The target here is the Mor transcription activator domain-containing protein from Crocosphaera watsonii. The site poses a mixed problem. Tyrosines Y35, Y41 and Y72 and phenylalanine F51 offer aromatic surface, while the loop from P43 to H50 brings the positive charges of K44 and R46 and a good deal of polar backbone. A binder has to cover greasy rings and satisfy a charged, hydrogen-bonding loop at the same time.

Everything below, structures and outcomes alike, was computed by a prediction model; none of it has been tested at the bench.

The target's sequence: MDIWDKVDFNLFPSTLQELACHVGEDGMRALARDYRGQRIYVPKSRLENHFLLNTLSKEALIDWSQAQGGLYFHVPLCKSVLDERRNSEIKEKRASGWSFCDLMSHFNLSRATLQLIVN

The binder is a 63-residue, three-helix minibinder. Helix 1 lies across the tyrosines and F51, while the later loop and helix 3 meet R46, N49 and H50. The starting design: QSEEEEEAIEDLFYSFEHWLHFNGLSLSSEDIRSFARRYYAEESSEDADLDEEFRLAYEEMQQ

In silico complex, binder last:
Amino acid sequence: MDIWDKVDFNLFPSTLQELACHVGEDGMRALARDYRGQRIYVPKSRLENHFLLNTLSKEALIDWSQAQGGLYFHVPLCKSVLDERRNSEIKEKRASGWSFCDLMSHFNLSRATLQLIVN
Amino acid sequence: QSEEEEEAIEDLFYSFEHWLHFNGLSLSSEDIRSFARRYYAEESSEDADLDEEFRLAYEEMQQ
Repeated sequence: MDIWDKVDFNLFPSTLQELACHVGEDGMRALARDYRGQRIYVPKSRLENHFLLNTLSKEALIDWSQAQGGLYFHVPLCKSVLDERRNSEIKEKRASGWSFCDLMSHFNLSRATLQLIVN
Repeated sequence: QSEEEEEAIEDLFYSFEHWLHFNGLSLSSEDIRSFARRYYAEESSEDADLDEEFRLAYEEMQQ
């Protein structure tokens, strides 16, 4: 299961939470996964075989086009989601027996930072 | 109508521009618009795979 499918909806930036009203929560998560940090043109037509269907369902793209066709949407970087993924992985590895030395090397983080995350 | 044609061509223009950016490619606005007008005039099926059509168009412009 991809972190983008698992993370709490409330960790996404507000602009993405609002986008879910048009493309659905699954569509929003897929856009964050595939397009974070990028700008998307929302097409008005030729939706049936559009390249955005590699990420969105046909229904989601149709709904998005009806609501915002002809506009650009900027997908934020989603730093809070990425930090939550990293921190969850750190906690799991620590609980499974990883030393702080191993964690520092693997994640490229200070001991102080790691102690804040796991404690 | 003329307005509807212009809107459809503009939609193709921005869709191709977006596809180029997504793939790390670029073309002049003149070339993108030339493609959009030609593609609209030739009007293939709404079933056309835009990823493939845009890739072929870009490759042709590089020759």

### S15M with S45G

The model suggested that S15M with S45G left affinity for the target higher than before. In helix 1, S15 had made only slight contact with the target. M15 lay against the target's Y41, P43 and R46, probably because its longer, greasier side chain could cover more surface. In the binder's loop, S45 had no steady partner and G45 only grazed R46. The pair became the working design, with no way to divide the credit.

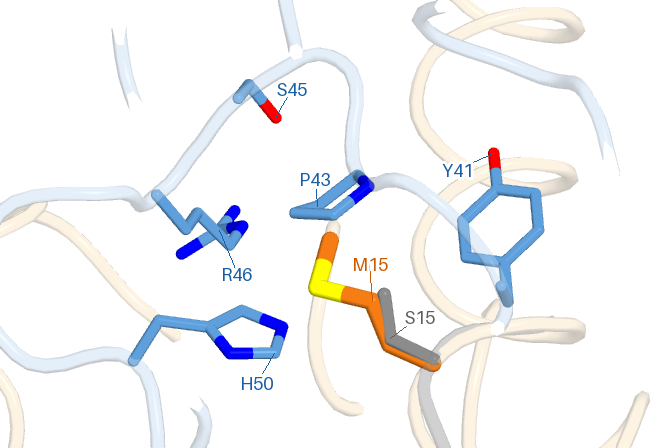
Close-up of S15M, with the old side chain gray, the new one orange and the target's Y41, P43, S45, R46 and H50 blue. The close-ups each come from a single predicted structure, whose polar contacts are dashed; only those that persist from model to model count as bonds in the text.

### Y14D with A48L

By the model's reckoning, the binder bearing Y14D and A48L stuck to the target far worse than the working design, which stayed unchanged. Y14, in helix 1, had rested on the target's Y41 and Y72. Aspartate is smaller, charged and has no ring to offer them, a likely handicap. A48, in the loop, had lightly touched N49. The model found no placement it trusted, so the new contacts can't be read.

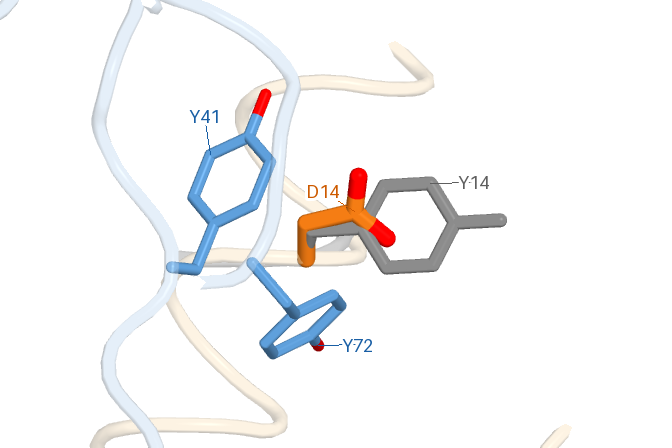
Y14D laid onto the earlier design's pose, near the target's Y41 and Y72.

### E17P with L50V

So here's the deal with the E17P and L50V variant: it was predicted to bind the target far worse, and it was dropped. E17 had hydrogen-bonded to the target's Y72 from helix 1. L50, in helix 3, had covered H50 and paired backbone to backbone with N49. Proline tends to disrupt a helix, which may have mattered more than the small trim from leucine to valine. The pose was too uncertain to say.

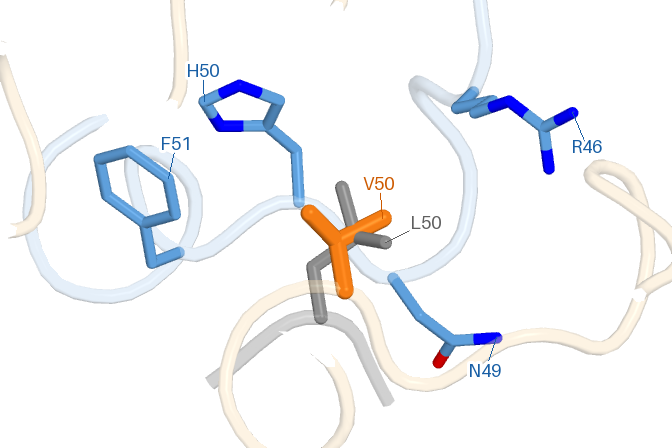
L50V laid onto the earlier design's pose, near the target's R46, N49, H50 and F51.

### L12F with E43T

It was binding to the target that was assessed for the L12F and E43T variant; the variant was predicted to bind far less strongly than the working design, which was kept. In helix 1, L12 had leaned on the target's R46. In the loop, E43 had formed a salt bridge with that same arginine. Threonine carries no charge, so that bridge could not survive, a plausible part of the loss. No reliable pose showed what F12 did.

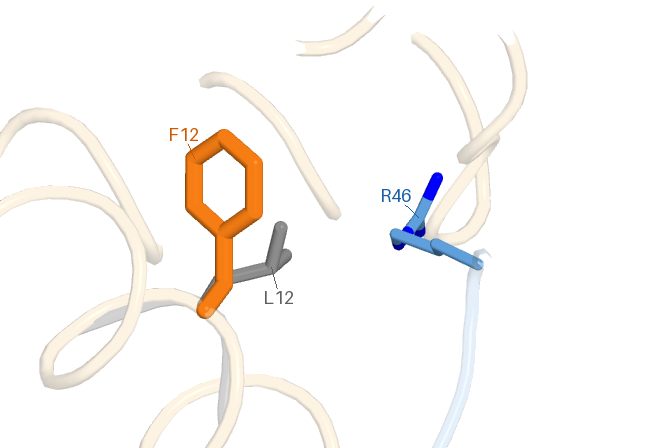
L12F laid onto the earlier design's pose, near the target's R46.

### F22G with Y40F

F22G with Y40F was evaluated for its effect on binding to the target, and the predicted call was strongly unfavorable. The working design carried on as it was. F22, in helix 1, had covered the target's Y35; glycine has no side chain to do that, which probably hurt. Y40, in helix 2, had no steady partner on the target to lose. The model settled on no dependable arrangement.

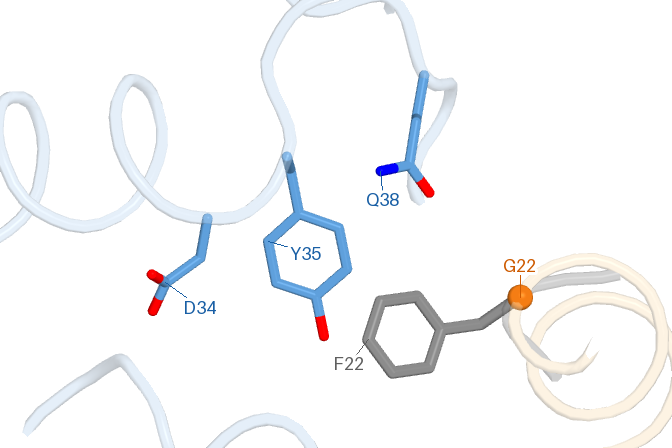
F22G laid onto the earlier design's pose, near the target's D34, Y35 and Q38.

### M15H with F54M

The model suggested that M15H with F54M left affinity for the target far lower than before, so neither change was carried forward. M15 had been lying against Y41, P43 and R46 of the target, and F54, in helix 3, against F51. Histidine is more polar than methionine, and methionine lacks phenylalanine's ring, so either swap may have cost something. With no trustworthy pose, the two can't be separated.

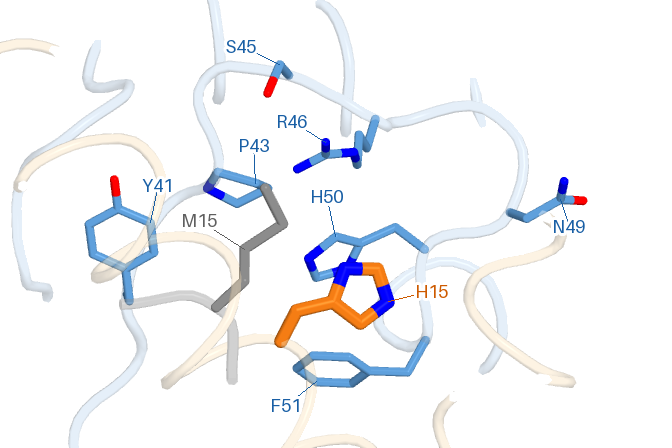
Close-up of M15H, with the target's Y41, P43, S45, R46, N49, H50 and F51.

### Y14I with G45W

In the predicted ranking, the binder bearing Y14I and G45W stuck to the target far worse than the working design, which remained in place. Isoleucine is greasy but shorter than tyrosine and has no ring, so it was perhaps a poor substitute against the target's Y41 and Y72. G45 had only brushed R46, and tryptophan put a large side chain there. Where either new residue ended up was unclear.

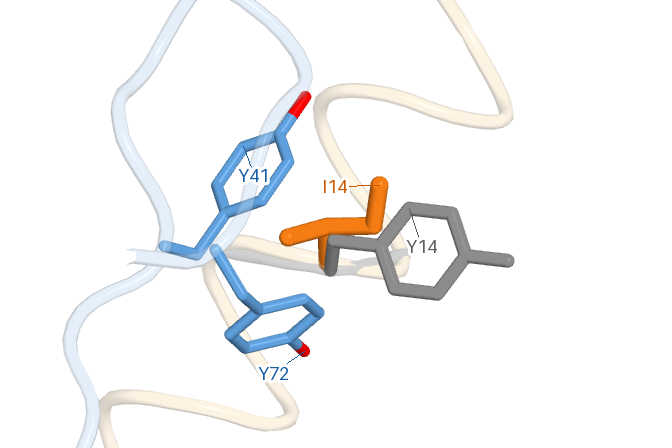
Y14I laid onto the earlier design's pose, near the target's Y41 and Y72.

### D11S with E43R

So here's the deal with the D11S and E43R variant: it was predicted to bind the target far worse, and the working design stood. D11, in helix 1, had hydrogen-bonded to the target's Y41 and S45 and to the backbone of K44 and S45. E43 had bridged to R46. Arginine there would set positive charge against positive charge, a likely penalty. Serine could still hydrogen-bond but is shorter and uncharged. The model offered no firm pose for either.

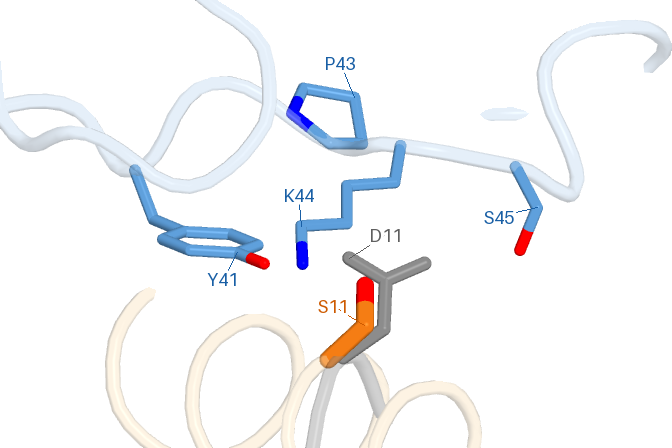
D11S laid onto the earlier design's pose, near the target's Y41, P43, K44 and S45.

### W19I with E43Q

It was binding to the target that was assessed for the W19I and E43Q variant; the variant was predicted to bind far less strongly than the working design, and it was set aside. W19, in helix 1, had covered the target's F51 with a broad aromatic surface that isoleucine can't match. Glutamine is close to glutamate in size but lacks the charge for a salt bridge with R46. Either loss could have contributed.

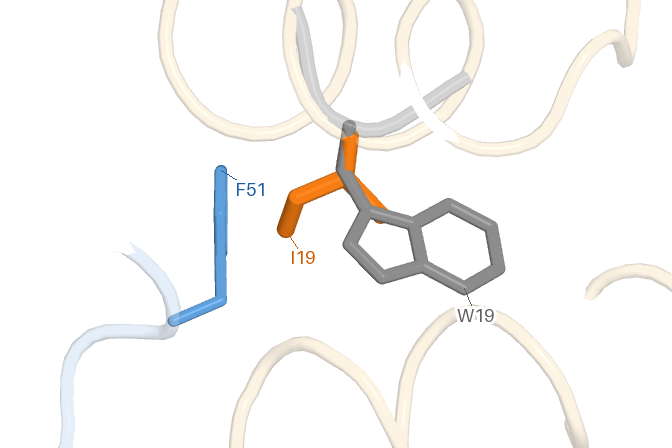
W19I laid onto the earlier design's pose, near the target's F51.

### F22L with Y39L

F22L with Y39L was evaluated for its effect on binding to the target, and the predicted call was favorable. Both changes joined the working design. F22 had touched only Y35 of the target; L22 reached both Y35 and F51, perhaps because a flexible aliphatic chain settled more easily between them. In helix 2, Y39 had lain against R46, and L39 kept only a light touch. The gain belongs to the pair.

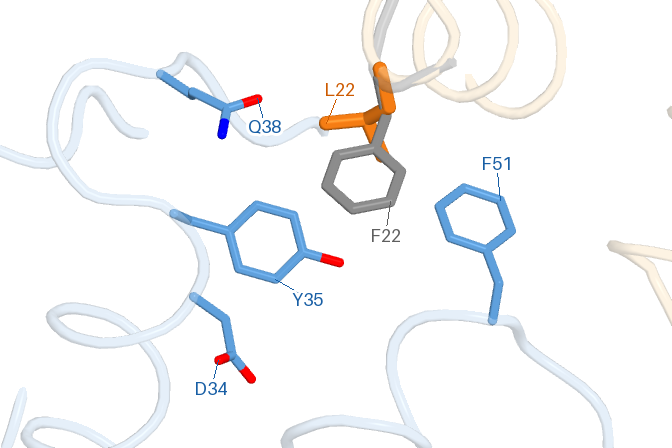
Close-up of F22L, with the target's D34, Y35, Q38 and F51.

### L12Q with Y14V

The model suggested that L12Q with Y14V left affinity for the target far lower than before, and the working design was retained. L12 had leaned on R46, and Y14 on Y41 and Y72. Valine is much smaller than tyrosine, so it probably covered less of the target's two rings. Glutamine swapped a greasy side chain for a polar one. No pose was solid enough to show the result.

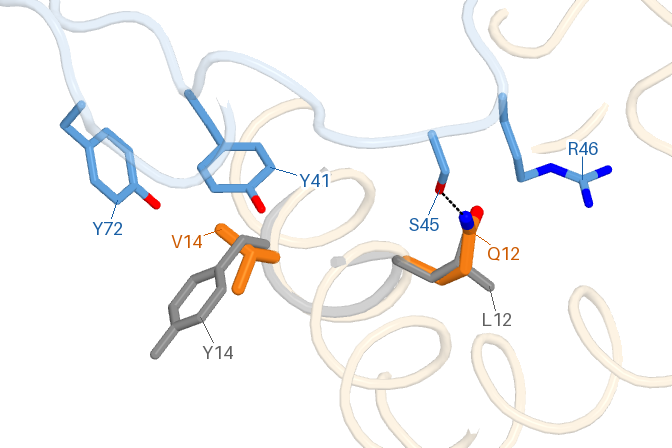
Close-up of L12Q and Y14V, with the target's Y41, S45, R46 and Y72.

### E46D with D51R

On the model's estimate, the binder bearing E46D and D51R stuck to the target worse than the working design, though not drastically so. It was not adopted. In the loop, D46 gained a salt bridge with the target's R46 but lost E46's backbone hydrogen bond to N49. In helix 3, R51 covered F51 and hydrogen-bonded to the target's N54. M15 lost its hold on R46. The gains look as large as the losses, so the contacts don't explain the drop.

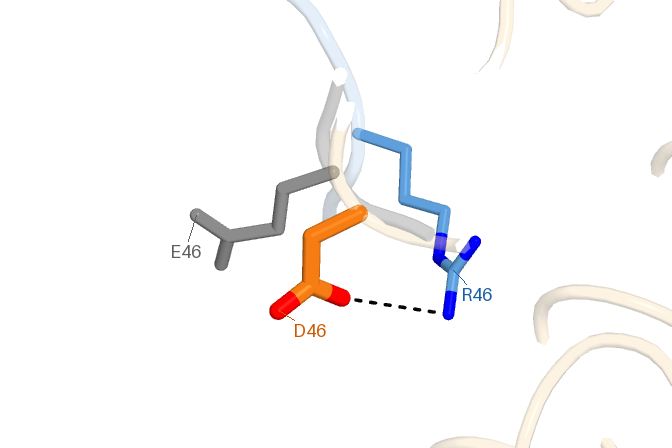
Close-up of E46D, with the target's R46.

### L22A with A48V

So here's the deal with the L22A and A48V variant: it was predicted to bind the target far worse, leaving the working design as it was. L22 had been covering Y35 and F51 of the target. Alanine is probably too small to reach both. A48 had lightly touched N49, and what the bulkier valine did there is unknown, since the model had no firm pose.

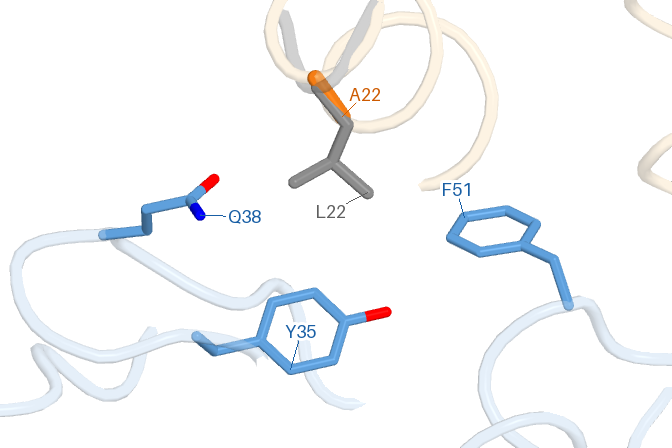
L22A laid onto the earlier design's pose, near the target's Y35, Q38 and F51.

### E17S with L39V

It was binding to the target that was assessed for the E17S and L39V variant; the variant was predicted to bind far less strongly than the working design, which was kept. E17's hydrogen bond to the target's Y72 vanished, and the shorter S17 found no steady partner. V39 grazed R46 much as L39 had. M15 also lost its contact with H50. These losses seem too modest to account for so large a drop.

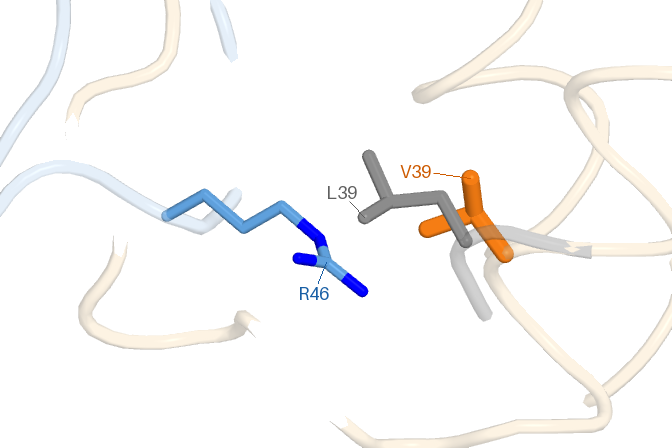
Close-up of L39V, with the target's R46.

### D11Y with L50F

D11Y with L50F was evaluated for its effect on binding to the target, and the predicted call was strongly unfavorable. The working design did not change. Tyrosine removed the negative charge that D11 had placed beside the target's K44 and S45, and its bulk may have fitted poorly. L50 had covered H50 and paired through its backbone with N49. No dependable pose showed how F50 sat.

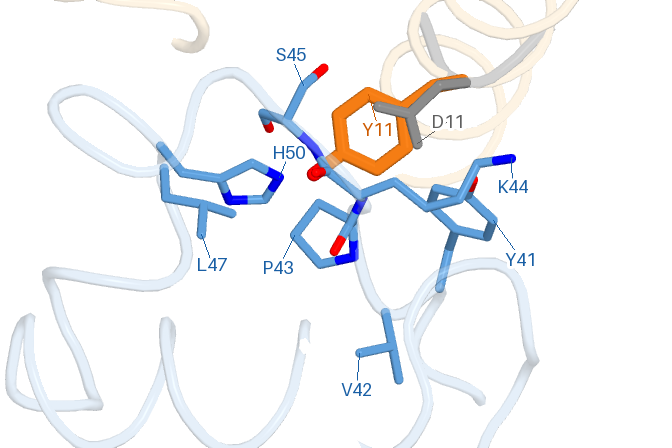
D11Y laid onto the earlier design's pose, near the target's Y41, V42, P43, K44, S45, L47 and H50.

### L22F with G45E

The model suggested that L22F with G45E left affinity for the target lower than before, a plain loss rather than a collapse. The working design kept L22 and G45. F22 covered Y35 and Q38 but gave up F51, which leucine had reached. G45's backbone hydrogen bond to R46 was replaced by E45's side chain lying against that arginine. Losing F51 may have mattered, but the two changes came together.

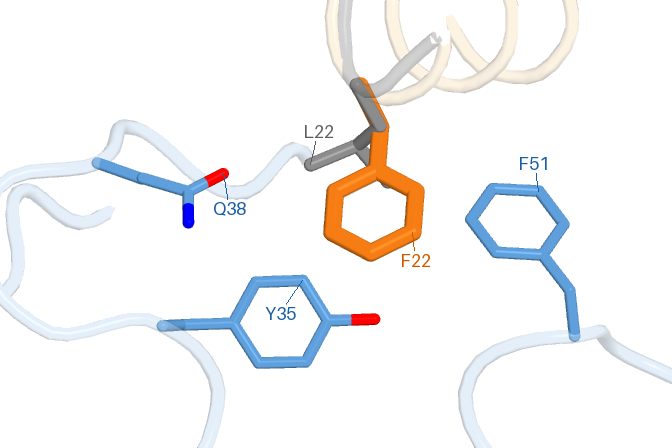
Close-up of L22F, with the target's Y35, Q38 and F51.

### Y14N with G45S

By prediction, the binder bearing Y14N and G45S stuck to the target far worse than the working design, so that design continued. Asparagine is small and polar, probably a weak partner for the target's Y41 and Y72. S45 restored the starting residue in place of G45, whose backbone had bonded to R46. The model could not place this variant with any confidence.

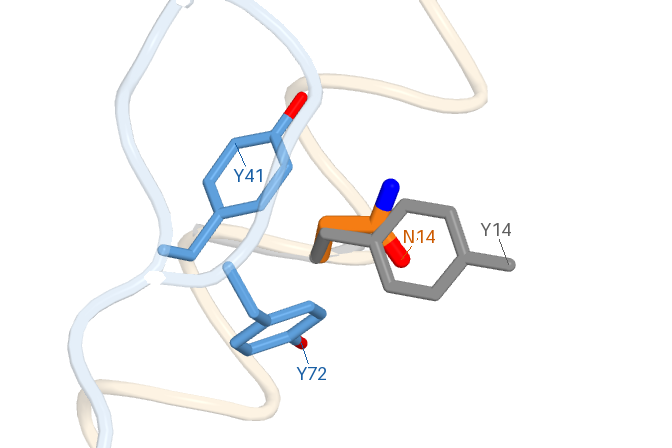
Y14N laid onto the earlier design's pose, near the target's Y41 and Y72.

### H18S with D47A

So here's the deal with the H18S and D47A variant: it was predicted to bind the target better, and it became the working design. In helix 1, H18 had bonded to R39's backbone and covered I40, Y41 and F51. S18 bonded to Y41's backbone and touched only Y41. D47's backbone bond to N49 was lost, but A48 gained one. L22 also reached Q38, and L50 reached N49. Those shifts may have offset the smaller side chain.

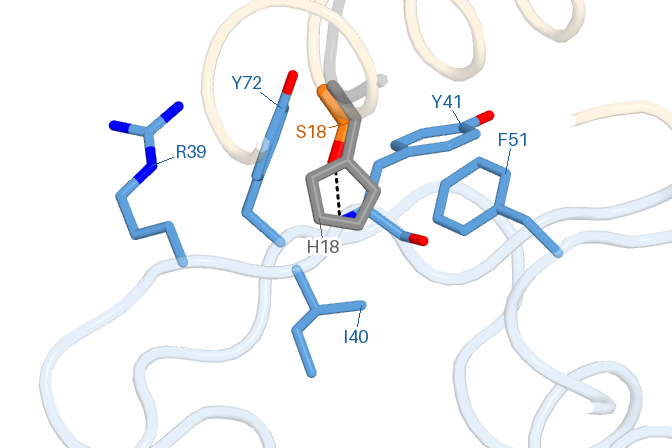
Close-up of H18S, with the target's R39, I40, Y41, F51 and Y72.

### Y14K with S18N

It was binding to the target that was assessed for the Y14K and S18N variant; the variant was predicted to bind more strongly than the working design, and it replaced it. K14 still lay along Y41 and Y72, presumably because its chain is long enough to cover them. N18 bonded to the backbone of both R39 and Y41 and touched I40 as well. L12's contact with R46 and E17's bond to Y72 were lost, yet the prediction still improved.

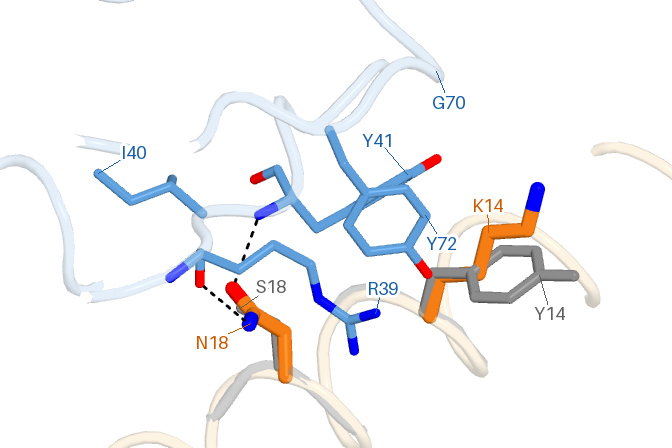
Close-up of Y14K and S18N, with the target's R39, I40, Y41, G70 and Y72.

### Where the design ended up

That last variant was the overall best, predicted to bind far better than the start, with a confidently modelled interface. It differs from the start by Y14K, S15M, H18N, F22L, Y39L, S45G and D47A. The final design: QSEEEEEAIEDLFKMFENWLHLNGLSLSSEDIRSFARRLYAEESGEAADLDEEFRLAYEEMQQ

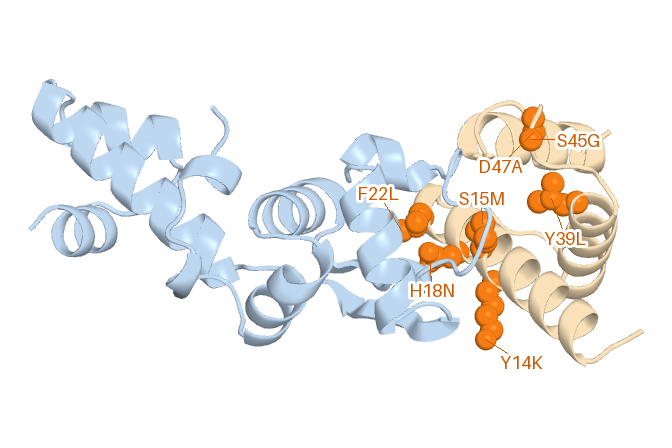
The whole final complex, with the target pale blue, the binder pale orange and the side chains that differ from the start as orange spheres.

### What this target wants from a binder

Helix 1 carries most of the interface. The predictions favor an acid at 11, facing Y41, K44 and S45; serine and tyrosine there both came with large losses. Position 14 wants a long side chain along Y41 and Y72: tyrosine and then lysine served, while D, I, V and N all fared badly. Position 15 favors methionine over histidine. Position 18 suits a small polar residue that can bond to strand backbone, with asparagine the latest choice.

Against F51, keep the aromatics W19 and F54. At 22, leucine looks best: glycine and alanine came with large losses, and phenylalanine with a milder one. Around R46, N49 and H50, keep L50 and a small residue at 48, and leave 45 as glycine. Avoid losing the acid at 43, though an acid near R46 is no guarantee, as E46D showed. Avoid proline at 17; E17's bond to Y72, however, proved dispensable in the final design.

Every variant carried two changes, so these are leanings rather than proofs. The sturdiest are those at 14 and 22, where several different partners pointed the same way.